Mutations in a minibinder designed against an L,D-transpeptidase

The target is an L,D-transpeptidase from Actinomycetes, or possibly one domain of it. Its site combines several strands with loops bearing exposed hydrophobic side chains.

Target sequence: MSPCPRTAAACVDLDGNRTWLQSGGRLSYGPVRMSHGKAGWETPRGTFQVTRKVRHEVSRLFNNAPMPYSVYFVGGIAFHEGDPTSASHGCIRLDQPAAATYFDRLHVGDTVVVF

The 85-residue starting binder: DKSLEEYVEIFKEFVDGEDAEEVFEELKKHGLEELLKRFVEALGDPDKMFKIFKEMLRRLIERDPKNKERYKELIKKLRSQFAGP

All structures and binding outcomes here are computed, not measured. Each mutant is made from, and compared with, the best design so far, called the baseline. Mutations are always in the binder.

The first mutant has tyrosine in place of Phe14, alanine in place of Gly44 and asparagine in place of Phe82. Both phenylalanines rest against target Leu61, and Gly44 hydrogen-bonds to its backbone. The combination is predicted to bind more weakly and is dropped. No reliable bound structure emerges; a disturbed hydrophobic enclosure around Leu61 is plausible, but no single mutation can be blamed.

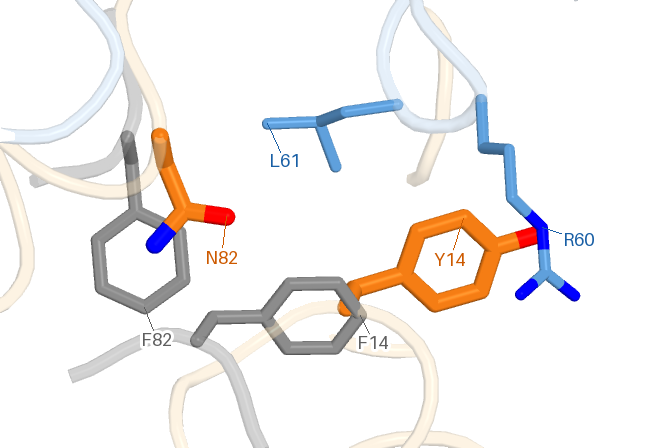
Asparagine in place of Phe82 and tyrosine in place of Phe14 near target Arg60 and Leu61, with old side chains gray, new ones orange and target residues blue. The close-ups each come from a single predicted structure, whose polar contacts are dashed; only those that persist from model to model count as bonds in the text.

Next comes arginine in place of Phe53, which lies against target Trp41. This mutant is predicted to bind far more tightly and becomes the baseline. Arg53 hydrogen-bonds to the backbone of target Gly40, while binder Glu13 gains a salt bridge with target Arg60. A long hydrogen-bond donor probably suits this loop's exposed backbone better than a ring does.

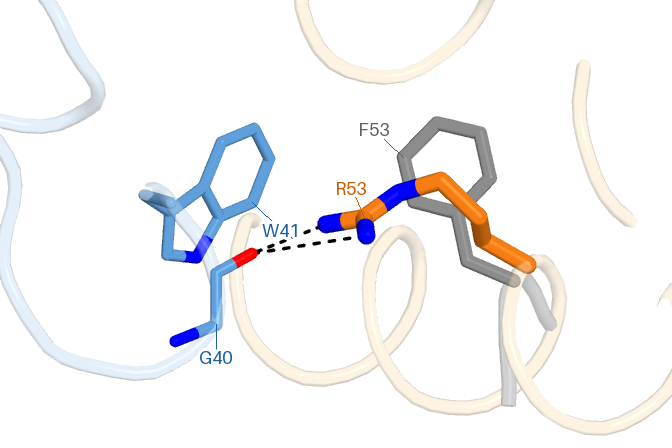
Arginine in place of Phe53, beside target Gly40 and Trp41.

Lysine in place of Asp16, which has no lasting target contact, accompanies leucine in place of Phe50, which touches target Gly40 and Trp41. The pair is predicted to be beneficial, and both are kept. Leu50 retains the same partners and Lys16 finds no steady one, so the contacts do not explain the gain.

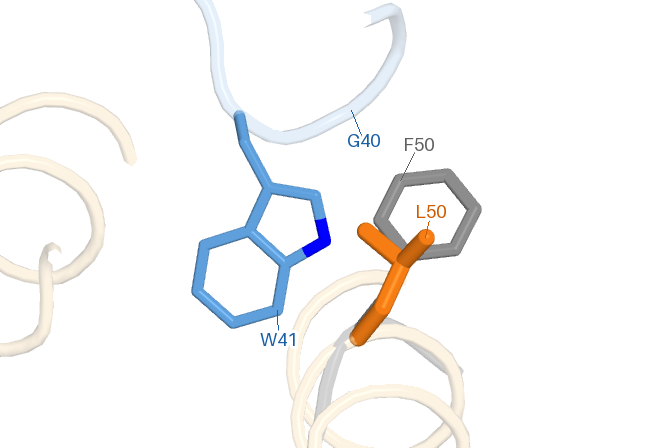
Leucine in place of Phe50, beside target Gly40 and Trp41.

Alanine in place of Phe14 alters a first-helix residue that now touches target Arg60 and Leu61. It is predicted to destabilize the complex greatly, so Phe14 stays. Ala14 reaches only Leu61, and although binder Met49 gains target Phe62, binder Gly44 and Arg79 lose contacts. Bulk here may help seat the wider interface.

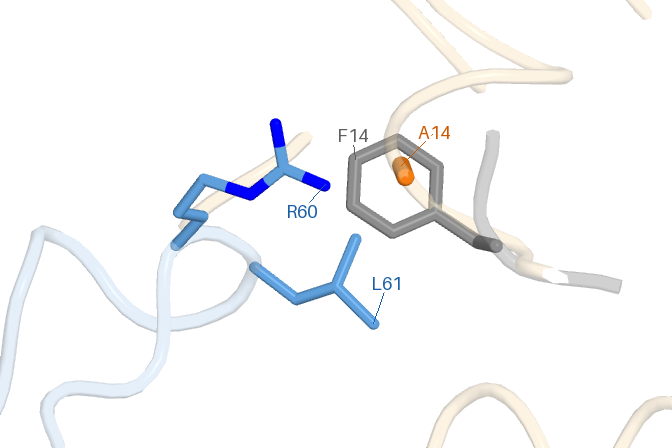
Alanine in place of Phe14, beside target Arg60 and Leu61.

Methionine in place of Phe14 and phenylalanine in place of Leu43 change two neighbors of target Leu61. The result is predicted to be neutral, and neither is kept. Met14 reaches both target Arg60 and Leu61, and Phe43 still meets Leu61, suggesting that large hydrophobic side chains of different shapes can serve.

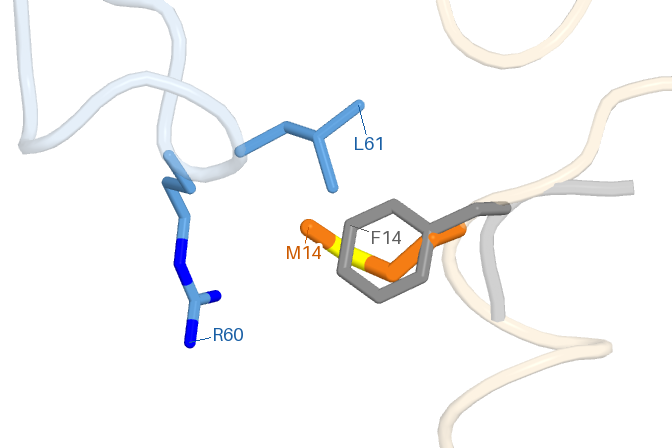
Methionine in place of Phe14, beside target Arg60 and Leu61.

Another mutant carries tyrosine in place of Arg53, the partner of target Gly40, and phenylalanine in place of Gly84, whose backbone hydrogen-bonds to target His89 and Cys91. It is predicted to bind far more weakly and is discarded. Its placement on the target is uncertain. A ring at position 84 might obstruct the close backbone pairing, though losing Arg53 could also matter.

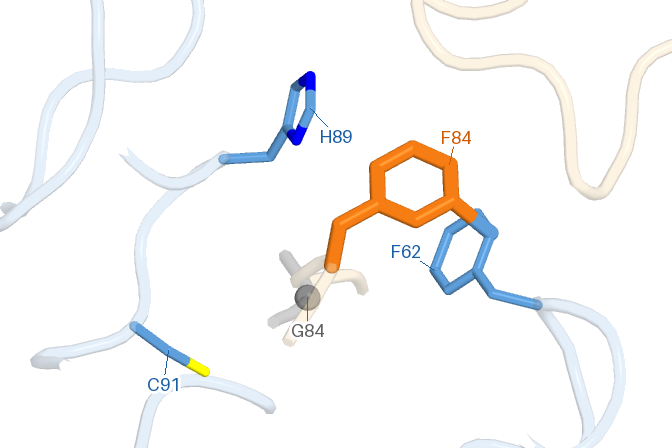
Phenylalanine in place of Gly84, with target Phe62, His89 and Cys91.

Isoleucine in place of Leu4, outside the interface, is paired with phenylalanine in place of Leu43, next to target Leu61. The mutations are predicted to be harmless, leaving the baseline unchanged. Phe43 holds its contact and binder Met49 also reaches Leu61, while binder Arg79 loses its bond to the backbone of target Glu42; these shifts may offset each other.

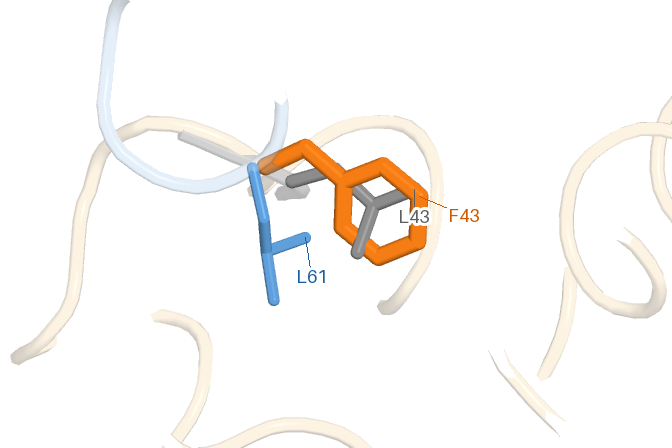
Phenylalanine in place of Leu43, beside target Leu61.

Histidine in place of Arg53, asparagine in place of Gln81 and glycine in place of Ala83 come together. On the target, the original residues respectively bond to Gly40, graze Leu61, Gly75 and Gly76, and rest on Ile77. The set is predicted to be strongly deleterious and is not retained. His53 only brushes target Trp41, and Gly83 makes glancing contacts. Binder Arg79 shifts its backbone-directed bond from target Glu42 to Gly40. Shorter reach at 53 and the missing methyl at 83 may both contribute.

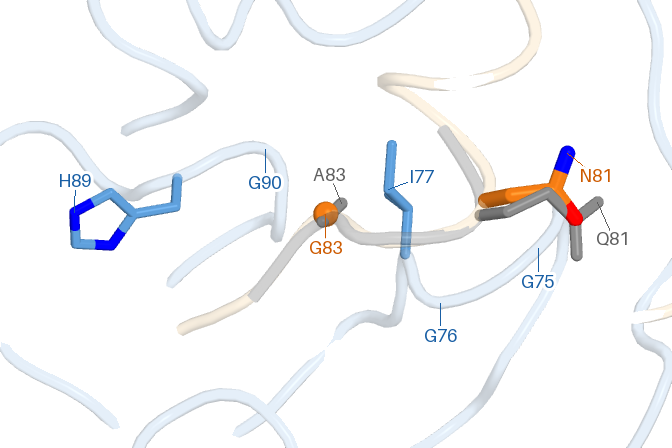
Glycine in place of Ala83 and asparagine in place of Gln81, near target Gly75, Gly76, Ile77 and His89.

The next mutant has glycine in place of Val15, phenylalanine in place of Leu43 and methionine in place of Ser80. Val15 lacks a steady partner, Leu43 touches target Leu61, and Ser80 pairs backbones with target Gly76. Together the mutations are predicted to stabilize the complex, and all enter the baseline. Met80 keeps the backbone bond and adds packing against target Pro44 and Ile77. Binder Met49 reaches Leu61, while binder Lys16 approaches the similarly charged target Arg52. The added nonpolar packing is a plausible cause, although Met80 is never tested alone.

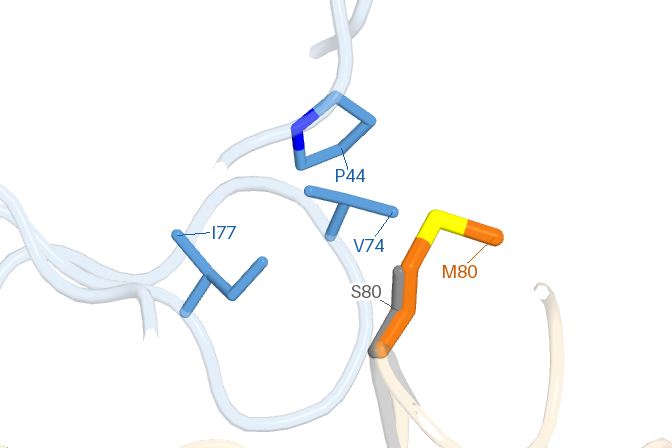
Methionine in place of Ser80, with target Pro44, Val74 and Ile77.

Methionine in place of Phe14 returns, with histidine in place of Tyr71 and glutamate in place of Gln81. Phe14 meets target Arg60 and Leu61, Tyr71 has no stable contact, and Gln81 skims target Gly75 and Gly76. This mutant is predicted to bind about as tightly and is set aside. All three positions behave as before, which probably explains the tolerance.

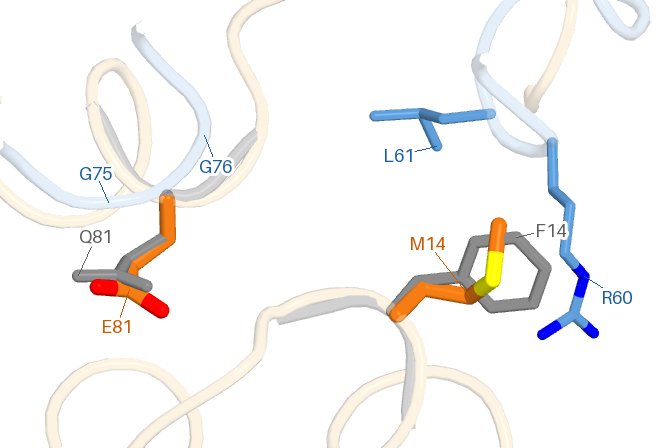
Methionine in place of Phe14 and glutamate in place of Gln81, with target Arg60, Leu61, Gly75 and Gly76.

Alanine in place of Val8 and methionine in place of Ile75 alter helical positions without persistent target contacts. The effect is predicted to be neutral, and the baseline stands. Neither new residue engages the target.

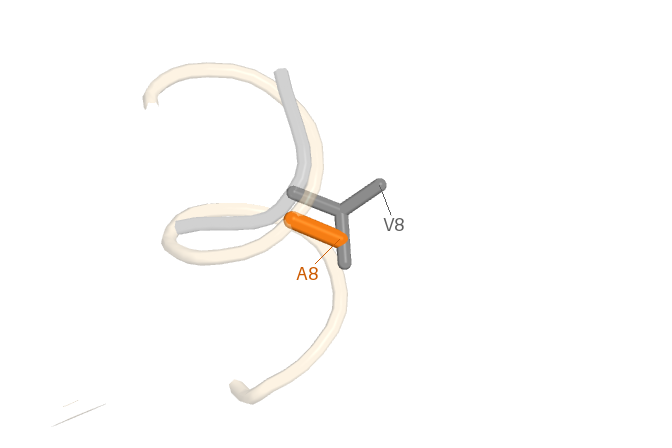
Alanine in place of Val8, with no target residue close enough to show.

Valine in place of Lys12 and glutamate in place of Lys51, both off the interface, join glutamate in place of Gln81, which brushes target Gly75 and Gly76. They are predicted to be harmless but are not adopted. Contacts are unchanged, so these charges seem to matter little.

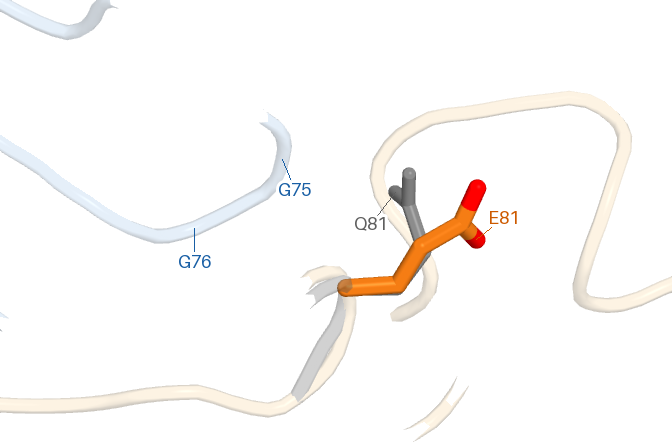
Glutamate in place of Gln81, beside target Gly75 and Gly76.

A further mutant puts phenylalanine in place of Met49, tyrosine in place of Met80 and tyrosine in place of Phe82. On the target, Met49 spans Trp41 and Leu61, Met80 covers Pro44 and Ile77, and Phe82 meets Leu61. The trio is predicted to be very harmful and is dropped. Phe49 and Tyr82 keep those partners, but Tyr80 loses target Ile77 and binder Leu50 loses target Trp41. The larger, more rigid side chains may fit poorly, though their effects cannot be separated.

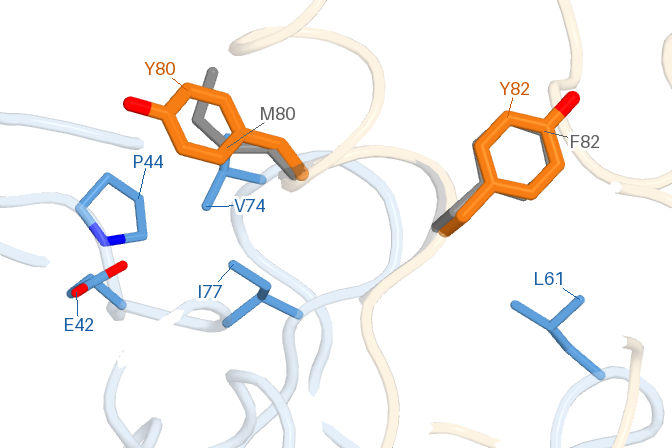
Tyrosine in place of both Met80 and Phe82, near target Pro44, Leu61 and Ile77.

Glutamate in place of Phe82, a neighbor of target Leu61, comes with leucine in place of Pro85, which nestles among target Ser59, Phe62 and Met67 and hydrogen-bonds to target His89. The pair is predicted to destabilize the complex severely and is rejected. No dependable binding geometry results. Charge against Leu61, a poorly fitting terminal residue, or both could be responsible.

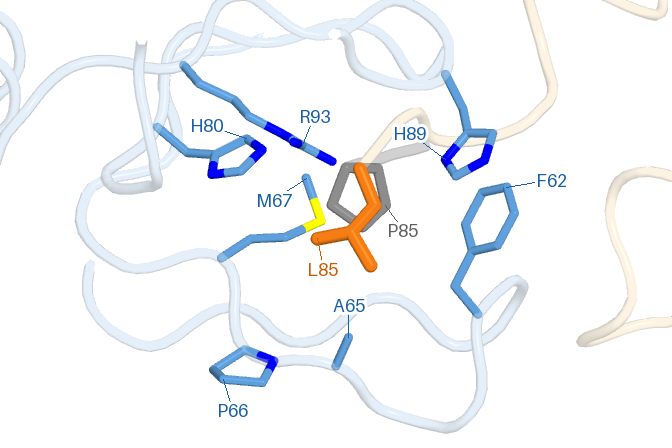
Leucine in place of Pro85, with target residues including Phe62, Met67 and His89.

Lysine in place of Met49 changes the residue spanning target Trp41 and Leu61. The mutant is predicted to bind much more weakly, and Met49 remains. Lys49 touches target Trp41 and Phe62 and hydrogen-bonds to the Leu61 backbone, but that bond probably cannot repay the cost of burying a charge among nonpolar groups.

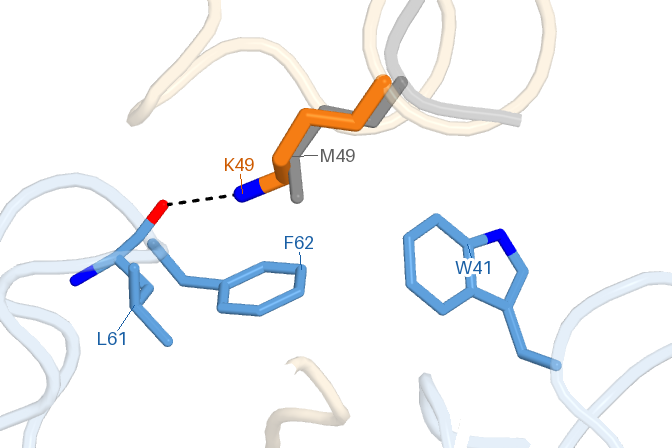
Lysine in place of Met49, with target Trp41, Leu61 and Phe62.

Lysine in place of Arg79 follows. The arginine leans on target Trp41 and Glu42, forming a salt bridge with the latter and a hydrogen bond to its backbone. The exchange is predicted to be neutral and is not kept. Lys79 preserves only the Trp41 contact and the salt bridge, which appear sufficient.

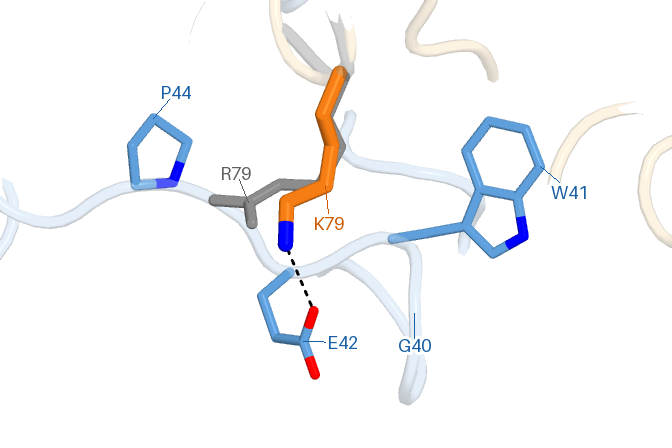
Lysine in place of Arg79, with target Gly40, Trp41, Glu42 and Pro44.

Lysine in place of Arg70, which has no steady target partner, is combined with glutamate in place of Gln81, which lightly touches target Gly75 and Gly76. The mutant is predicted to bind about as tightly, so the baseline holds. Neither contact pattern changes, consistent with peripheral roles.

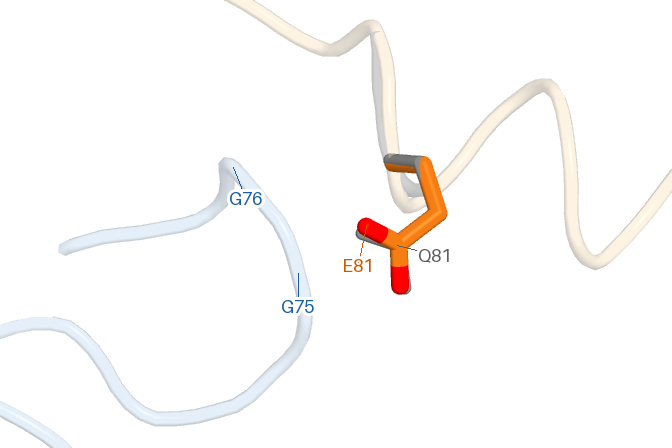
Glutamate in place of Gln81, near target Gly75 and Gly76.

The best design overall carries Gly15, Lys16, Phe43, Leu50, Arg53 and Met80. Its interface is modelled with confidence, and it is predicted to bind far more tightly than the starting binder.

Final sequence: DKSLEEYVEIFKEFGKGEDAEEVFEELKKHGLEELLKRFVEAFGDPDKMLKIRKEMLRRLIERDPKNKERYKELIKKLRMQFAGP

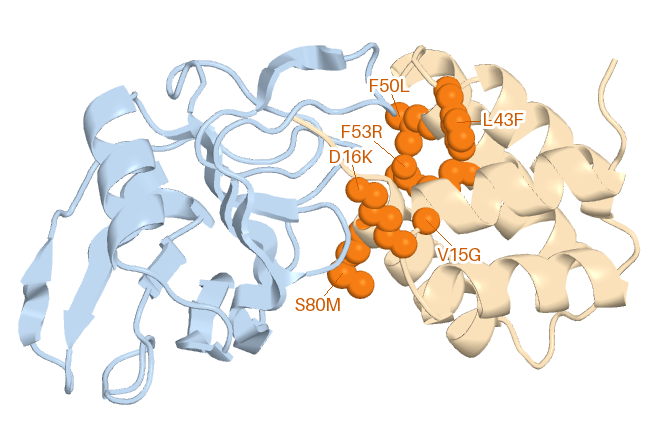
The final complex, with the target pale blue, the binder pale orange and side chains differing from the start as orange spheres.

The predictions favor a binder that surrounds target Leu61 and Trp41 with hydrophobic side chains: phenylalanine or methionine at 14, leucine or phenylalanine at 43, and Met49, Leu50 and Phe82. They also favor arginine at 53 for the backbone of target Gly40, either arginine or lysine at 79 for target Glu42, and probably methionine at 80 for target Pro44 and Ile77. The binder's compact Ala83, Gly84 and Pro85 tail, which pairs with the backbone of target His89 and Cys91, seems best preserved, although it is altered only in combinations. The predictions argue against a small residue at 14, a positive charge at 49 and, less certainly, polar residues at 82 or bulk at 84.